# Designing a nanobody against WDR83

The target is zebrafish WD repeat domain-containing protein 83 (wdr83).

Target sequence: MAFPQPRPQAPQLPQHLWRTVDCQQGAVRAVRFNADGNYLLTCGSDKSLKLWSVSRGTLLKTYSGHGYEVLDADGSYDNSQLCSCSSDKTVILWDVASGQVTRKLRGHAGKVNCVQFNEEATVMLSGSIDGTVRCWDTRSRRMEPIQILDESQDGISSLKVSEHELLTGSVDGRVRRYDLRMGQLQVDYIGSPITCVCFSRDGQCTLSSSLDSTVRLLDKSTGEMLGEYSGHVNKGYKLDCCLTDKDTHVLSCSEDGHVYYWDLVEGSLTLKLPVGKAVVQSLSFHPTEPRLLTSMEGRVQVWGAEPEDAAENES

Starting nanobody, numbered sequentially along the chain: QVQLVETGGGLVQPGGSLRLSCTASGFTFSTYWMNWVRQAPGKGLEWLSGISYSGGSTSYADSVKGRFTISRDNAKNTLYLQMNSLQPDDTAVYFCARSDWYGDSHLGYFDYWGQGTQVTVSS

Modelled complex:
């Protein structure tokens, strides 16, 4: 009697549609997993922020308070708070459970493109087309930022926080990395307006997307370009990029209705995932599982590494 | 209401220079990417150049790179195009156009256009 041979492991890339959500928010400008990956946030051109169950695809709560489109959002690590930013030039801190505005923070002179909590949710960071990053104390009753970073020569398009580091992407074609404890700044010149930045999961690399339709991977410590990924279309939109949960592939949204996957090391195109016939505006990769969110117009889709029936059997 | 008004066109000899201006009103100029687009006689629209909110990034079509310079003065709500080394095939109506975020080569991204100014390059 022979044992079955172990099957070779297939690549764990989210390519199977699990769920489609019609958000009824106009265009969804950004889609985001929460910290544990069980919930998702949708940022609507109708001025709303919505919270959804990923597994059920059901609406849990609507947050209303912005005067114009919601452009980005983030959830705190403990799921007690949300932050959001908008074309109305404000940042809002929300209580998740009550749906109430805790604070509405003013001061940016233009649309606020990006917002994120630090890991402890003691600070929110926001980036605006006014060229500033502003740091807001979540626990203080003061309405003034605790710090303003004004090094950028043009608008901020994207920011990410990891430990004591802040990574920013600017329309001035530069990626900036701040050590917020030491007050140090490292600048990498890309040469085309940046649309999205992120850290690799292992913290050794930075990833940037830009309007020259190119995604670039840099060594964080040396600034050396390690990879360059192209073939997609990014010419006129703030499109997202990311790395997979295990840093095996680079992903990018595209204006041609696809999400592109490249092998991180070889740089070769692995998958061109057809999402639809319009611009894929935003994506978010699950913190620990091969699961992807995409937004296209008013529709959000959840993608898994295997057909949903197989995934349910394995849970 | 949004208005964009181009000035500075005219007749110029080959090898000459012109500076176009576009004066904006009815919106917060500094919060938009601005662009120059032209239409030669009997041809389609050609995007030429774009400039970011405060001028930190500029881009150019290959056909004008090195000869044309885009700039803006946000205090005066004015967009500029300096055109050098003009040739007869630069003859066109030149438009300024506003875009919401990024204005590079995708003409459908422009929500407001000026009426245009004629540039003629001829002996």
């Amino acid at each position: 009697m022979a044992f079955p041979q172990p099957r070779p492991q297939a690549p764990q890339l989210p390519q199977h549609l699990w769920r489609t959500v019609d958000c009824q928010q106009g265009a969804v400008r950004a889609v985001r997993f929460n910290a544990d990956g069980n919930y998702l946030l949708t940022c609507g051109s109708d001025k709303s922020l919505k919270l959804w169950s990923v597994s059920r695809g059901t609406l849990l709560k609507t947050y209303s308070g912005h005067g114009y489109e919601v452009l980005d959002a983030d959830g705190s690590y403990d799921n007690s708070q949300l932050c959001s930013c908008s074309s109305d030039k404000t940042v809002i801190l929300w209580d998740v459970a009550s749906g109430q505005v805790t604070r509405k923070l003013r001061g940016h002179a233009g649309k606020v493109n990006c917002v994120q909590f630090n890991e402890e949710a003691t600070v929110m960071l926001s980036g605006s087309i006014d060229g500033t990053v502003r740091c807001w104390d979540t626990r203080s009753r003061r309405m003034e930022p605790i710090q303003i970073l004004d090094e950028s020569q043009d608008g901020i398009s994207s920011l990410k926080v990891s430990e004591h580091e802040l990574l920013t992407g600017s329309v001035d074609g530069r990626v900036r990395r701040y050590d917020l404890r030491m007050g140090q700044l490292q600048v990498d010149y890309i040469g085309s307006p940046i649309t999205c930045v992120c850290f690799s999961r292992d913290g050794q690399c930075t990833l940037s997307s830009s309007l020259d339709s190119t995604v670039r991977l840099l060594d964080k410590s040396t600034g050396e370009m390690l990879g360059e990924y192209s073939g997609h279309v990014n010419k006129g939109y703030k499109l997202d990029c990311c790395l997979t949960d295990k840093d095996t592939h680079v992903l990018s949204c595209s204006e041609d209705g696809h999400v592109y996957y490249w092998d991180l090391v070889e740089g070769s195109l692995t998958l061109k995932l057809p999402v639809g016939k319009a611009v894929v505006q935003s994506l978010s990769f699950h913190p620990t599982e091969p699961r992807l969110l995409t937004s296209m117009e008013g529709r959000v889709q959840v993608w898994g590494a295997e057909p949903e029936d197989a995934a349910e059997n394995e849970s | 209401q949004v208005q964009l008004v181009e000035t500075g066109g005219g007749l110029v000899q080959p090898g000459g220079s012109l500076r176009l201006s576009c004066t904006a009103s009815g919106f917060t100029f500094s919060t938009y990417w601005m662009n120059w687009v032209r239409q030669a006689p009997g041809k389609g629209l050609e995007w030429l150049s774009g400039i970011s909110y405060s001028g930190g990034s500029t881009s150019y079509a290959d056909s004008v790179k090195g000869r044309f310079t885009i700039s803006r003065d946000n205090a005066k709500n004015t967009l500029y195009l300096q055109m050098n080394s003009l040739q007869p095939d630069d003859t066109a109506v030149y438009f300024c156009a506003r875009s919401d975020w990024y204005g590079d080569s995708h003409l459908g991204y422009f929500d407001y256009w000026g009426q245009g100014t004629q540039v003629t390059v001829s002996s």

All structures and outcomes here are computed predictions, not laboratory measurements.

1. Problem: The first candidate changes binder tyrosine 53 to histidine and tyrosine 109 to tryptophan. Tyr53 rests against target Ile129 and Asp154, while Tyr109 touches target Gly236 and Tyr237 and hydrogen-bonds to Glu255. What happens? Solution: Computed binding goes down, so the starting design remains the parent sequence. The binder cannot be placed reliably, and neither change can be blamed alone.

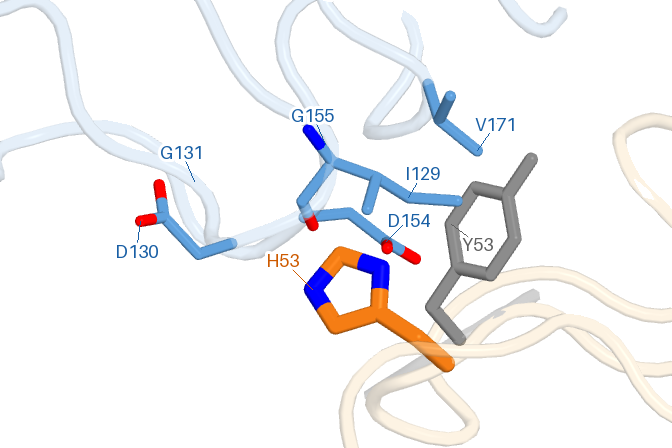
Tyrosine 53 to histidine near target Ile129 and Asp154, with the old side chain gray, the new one orange and target residues blue. In every panel, a dashed line is a polar contact in that particular model; the text counts only contacts that most of the models share.

2. Problem: Binder Thr31 touches target Ile129, and binder Asp100 forms a salt bridge with target Lys111. What follows from changing threonine 31 to glutamate and aspartate 100 to glutamate? Solution: The modelled interface improves, and both changes are kept. Glu100 preserves its bridge, while Glu31 retains Ile129 and pairs with target Lys89. That added charge pair may explain the gain, although binder Trp101 also takes over target Gly236 and Lys238 from binder Tyr102.

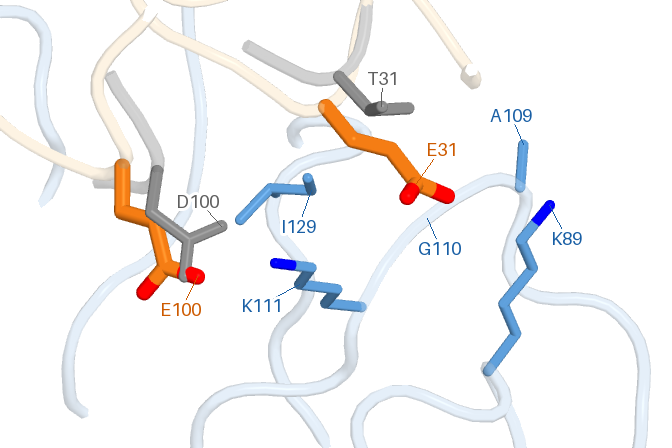
Threonine 31 and aspartate 100 to glutamate, with target Lys89, Lys111 and Ile129.

3. Problem: The backbone of binder Gly56 hydrogen-bonds to target Asp154, and binder Trp101 lies against target Ser157, Val171, Leu211, Gly236 and Lys238. How do glycine 56 to asparagine and tryptophan 101 to histidine fare? Solution: The candidate scores below the parent sequence. Asn56 contacts target Gln153 and Asp154, but His101 touches only target Tyr237, and the Lys111 bridge disappears. The smaller, more polar ring probably covers the nonpolar surface less well.

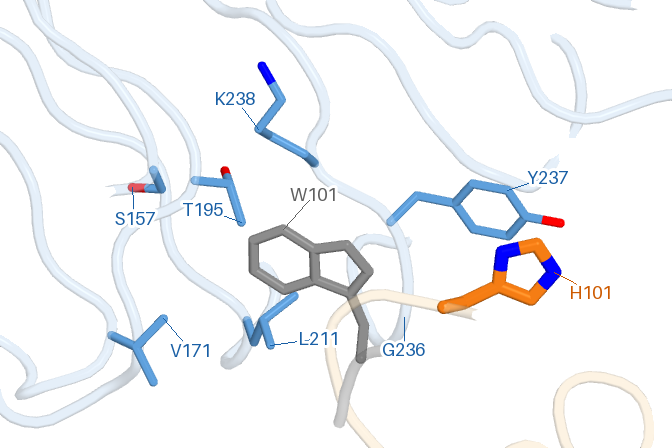
Tryptophan 101 to histidine, with target Val171, Leu211 and Tyr237.

4. Problem: Binder Thr28 has no lasting target contact, whereas binder Trp33 sits on target Val171 and Pro193. What do threonine 28 to glutamate and tryptophan 33 to arginine do? Solution: The modelled interaction gets weaker, and both are dropped. Glu28 finds no partner, Arg33 only grazes target Leu211 and Gly236, and binder Ser54 loses its hydrogen bonds to target Asp154. A charged side chain seems a poor substitute for a ring on this hydrophobic patch.

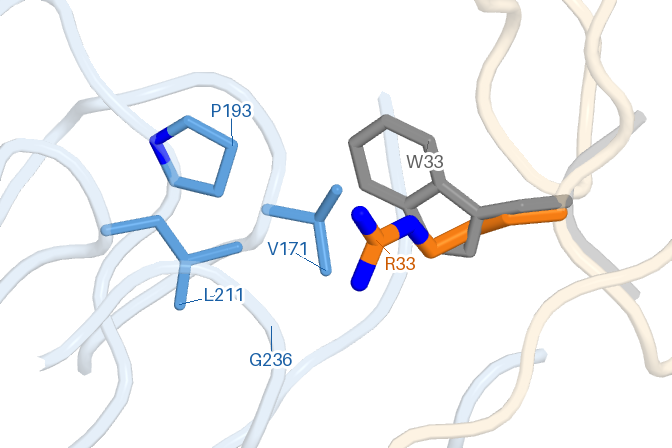
Tryptophan 33 to arginine, with target Val171, Pro193 and Leu211.

5. Problem: This candidate changes binder glutamate 31 to threonine, tryptophan 101 to leucine and histidine 106 to proline. On the target, Glu31 contacts Lys89 and Ile129, Trp101 covers the patch around Val171 and Leu211, and His106 brushes Lys235. What is the result? Solution: Computed binding goes down sharply, and the parent sequence stays. No dependable arrangement emerges. Losing a charge pair, shrinking a large side chain and constraining the loop with proline could each contribute.

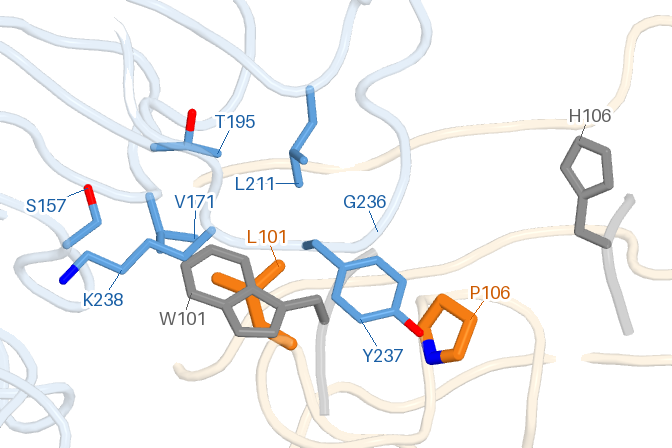
Tryptophan 101 to leucine and histidine 106 to proline, with target Val171, Leu211 and Tyr237.

6. Problem: Binder Trp101 spans target Ser157, Val171, Leu211, Gly236 and Lys238, while its neighbor Tyr102 touches only Leu211. What comes of tryptophan 101 to isoleucine with tyrosine 102 to phenylalanine? Solution: The calculation favors the pair, which is carried forward. Ile101 meets target Gly236 and Tyr237, and Phe102 settles among target Ser157, Val171, Leu211, Tyr237 and Lys238. A ring without a hydroxyl may be easier to bury here, offsetting the loss of the Lys111 bridge and some binder Ser54 hydrogen bonds.

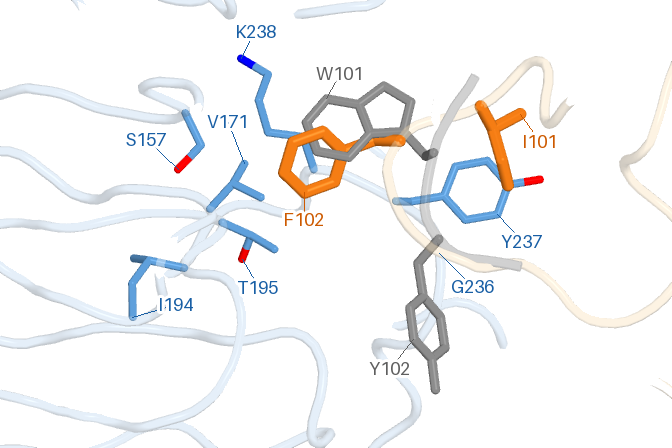
Tryptophan 101 to isoleucine and tyrosine 102 to phenylalanine near target Val171 and Tyr237, with the old binder overlaid on the new pose.

7. Problem: Binder Glu31 contacts target Lys89 and Ile129, binder Phe102 occupies the target pocket by Val171 and Leu211, and binder His106 has no stable partner. What about glutamate 31 to threonine, phenylalanine 102 to tyrosine and histidine 106 to tyrosine? Solution: The modelled interface deteriorates greatly, and none is kept. Thr31 retains only Ile129, Tyr102 retains only Leu211, and Tyr106 stays unengaged. The missing salt bridge and the cost of burying a hydroxyl are both plausible causes.

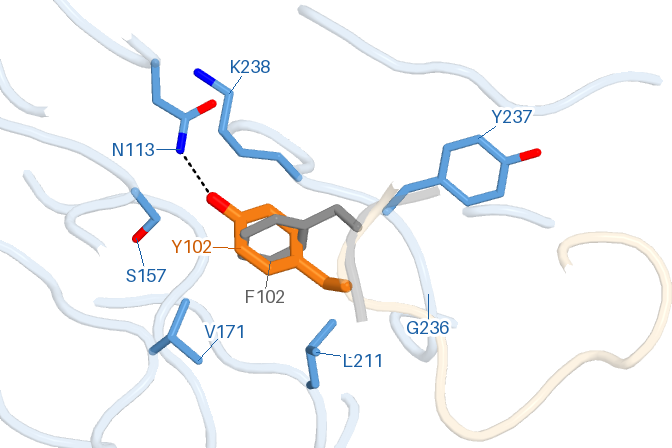
Phenylalanine 102 to tyrosine, with target Ser157, Val171 and Leu211.

8. Problem: Binder Gly56 hydrogen-bonds to target Asp154, binder Ser57 hydrogen-bonds to the target's Val171 backbone and touches Pro193, and binder Phe102 fills its pocket. How do glycine 56 to threonine, serine 57 to tyrosine and phenylalanine 102 to glutamate fare? Solution: They score below the parent sequence. On the target, Thr56 contacts Gln153, Asp154 and Asp172, Tyr57 touches Pro193, and Glu102 lies along Gly236, Tyr237 and Lys238. Binder Trp33 also leaves Val171 and Pro193, so lost hydrophobic packing probably outweighs the gains.

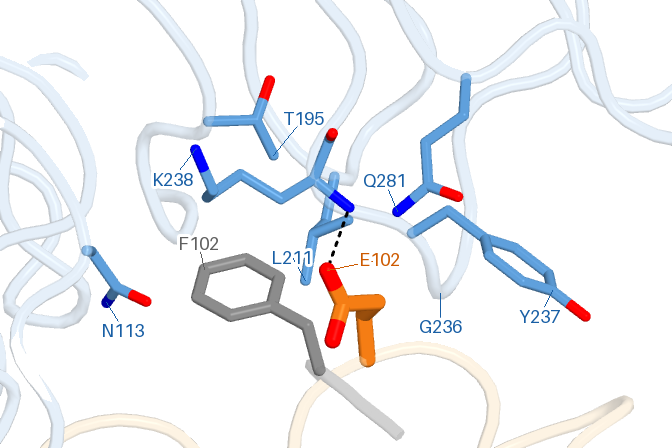
Phenylalanine 102 to glutamate, with target Gly236, Tyr237 and Lys238.

9. Problem: Binder Ser30 has no steady partner, binder Gly56 hydrogen-bonds to target Asp154, and binder Ile101 touches target Gly236 and Tyr237. What follows from serine 30 to arginine, glycine 56 to threonine and isoleucine 101 to aspartate? Solution: Computed binding goes up slightly, and all three enter the parent sequence. Neither Arg30 nor Asp101 holds a contact. Thr56 keeps the backbone bond to Asp154, adds one through its hydroxyl and touches target Gln153 and Asp172, which may offset binder Gly55 losing its own bond.

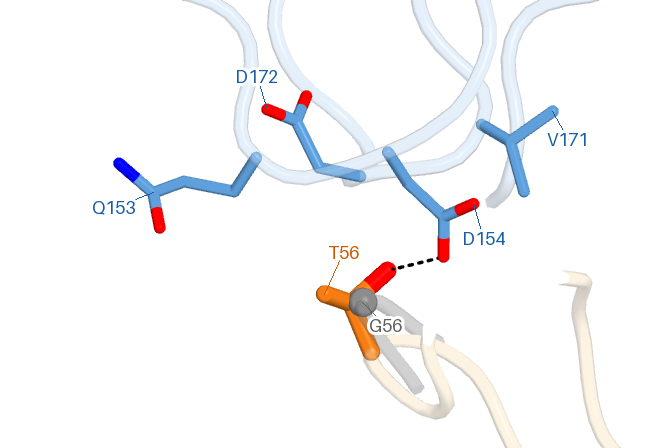
Glycine 56 to threonine, with target Gln153, Asp154 and Asp172.

10. Problem: Binder Gly103 lightly brushes target Leu211 and Gly236. What does glycine 103 to tryptophan do alone? Solution: The change is disfavored by the calculation and discarded. Trp103 reaches target Tyr237, and other contacts appear, but binder Trp33 loses target Val171 and binder Phe102 loses target Ser157 and Thr195. The added bulk probably unseats these rings.

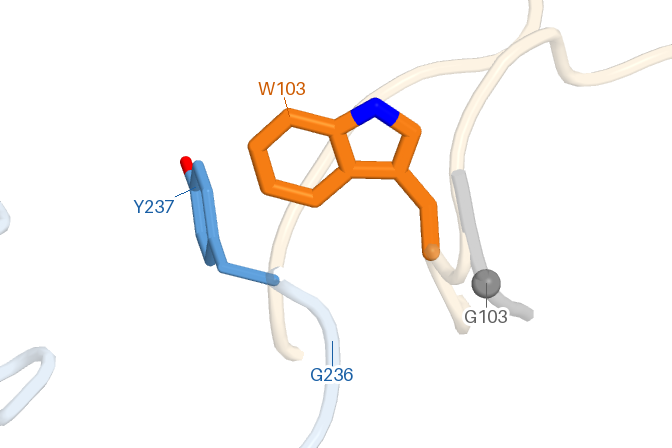
Glycine 103 to tryptophan near target Gly236 and Tyr237, with the old binder overlaid on the new pose.

11. Problem: This candidate changes binder tryptophan 33 to aspartate, serine 52 to lysine and phenylalanine 102 to aspartate. On the target, Trp33 covers Val171, Pro193 and Leu211, Ser52 hydrogen-bonds to Asp154, and Phe102 fills the pocket. What happens? Solution: The modelled interaction gets much weaker, and the parent sequence stands. The binder's placement is uncertain, plausibly because charges replace two hydrophobic anchors and a long lysine replaces a compact hydrogen-bond donor.

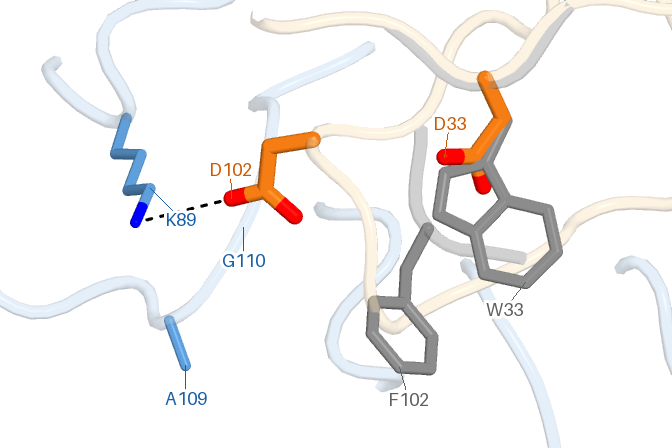
Tryptophan 33 and phenylalanine 102 to aspartate, with target Lys89, Ala109 and Gly110 and the old binder overlaid on the new pose.

12. Problem: Binder Phe102 contacts target Ser157, Val171, Thr195, Leu211, Tyr237 and Lys238. What does phenylalanine 102 to glutamate do by itself? Solution: It scores far below the parent sequence, with no reliable docking position. This change isolates position 102 and suggests that the pocket needs nonpolar bulk, despite the nearby positive charge of Lys238.

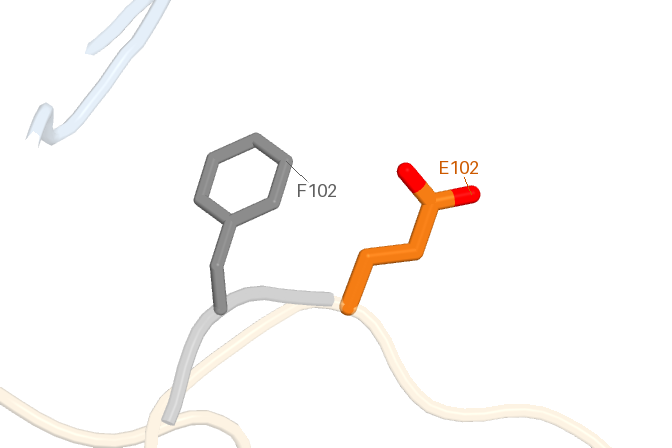
Phenylalanine 102 to glutamate, with the old binder overlaid on the new pose and no target residue close enough to draw.

13. Problem: Binder Ser57 hydrogen-bonds to the target's Val171 backbone and touches Pro193, while binder Tyr109 now lacks a steady contact. What comes of serine 57 to tyrosine and tyrosine 109 to serine? Solution: The modelled interface improves slightly, and both are kept. Tyr57 gives up the hydrogen bond but stays on Pro193, and Ser109 is unengaged. Aromatic rings often stack well on proline, though the contacts do not clearly explain this gain.

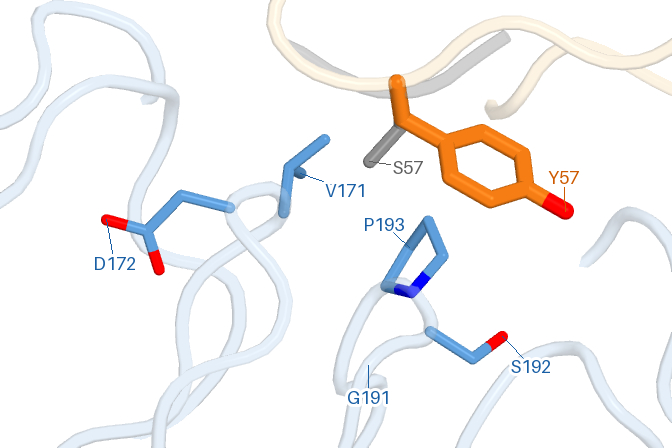
Serine 57 to tyrosine, with target Val171 and Pro193.

14. Problem: Binder Tyr53 lies against target Ile129 and Val171. How does tyrosine 53 to isoleucine fare? Solution: Computed binding goes down steeply, and the change is dropped. Ile53 retains only Ile129, binder Glu31 loses Ile129, and binder Trp33 loses target Pro193 and Leu211. A new salt bridge from binder Asp101 to target Lys111 does not compensate. The ring's reach and flat shape probably help seat its neighbors.

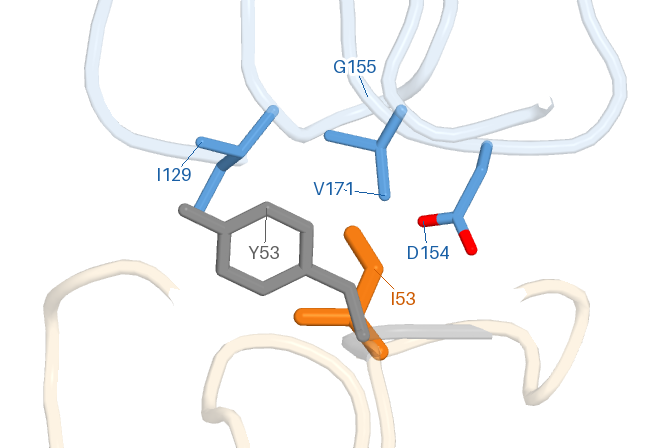
Tyrosine 53 to isoleucine, with target Ile129 and Val171.

The best design overall is candidate 13: QVQLVETGGGLVQPGGSLRLSCTASGFTFREYWMNWVRQAPGKGLEWLSGISYSGTYTSYADSVKGRFTISRDNAKNTLYLQMNSLQPDDTAVYFCARSEDFGDSHLGSFDYWGQGTQVTVSS

It carries Arg30, Glu31, Thr56, Tyr57, Glu100, Asp101, Phe102 and Ser109. Its computed binding is far above that of the starting design, and its predicted interface is moderately confident.

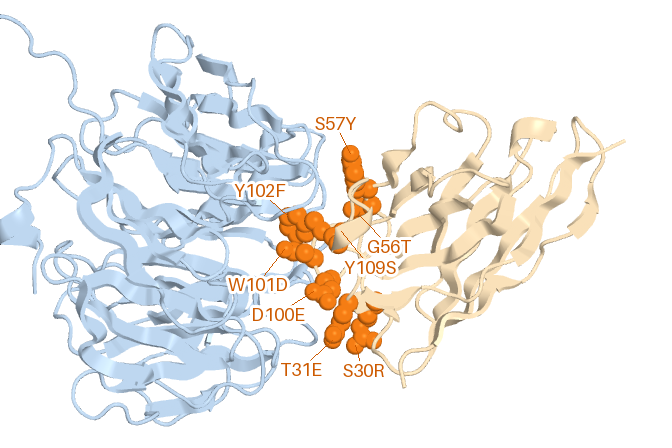
The final complex, with the target pale blue, the binder pale orange and side chains that differ from the start as orange spheres.

The predictions favor a binder that lays aromatic rings over target Ile129, Val171, Pro193 and Leu211. Single changes support binder Phe102 and Tyr53, while support for Trp33 and, more weakly, Tyr57 comes from combined changes. Around these rings, the favored designs place small hydrogen-bond donors (binder Ser52, Ser54 and Thr56) at target Asp154, and an acidic residue at binder position 31 opposite target Lys89. A salt bridge to target Lys111 appears dispensable.

On the binder, the predictions argue against an acidic residue at 102, isoleucine at 53 and tryptophan at 103. Combined changes also caution against charge at 33 and tyrosine at 102. New contacts are unlikely to help if they displace the central rings.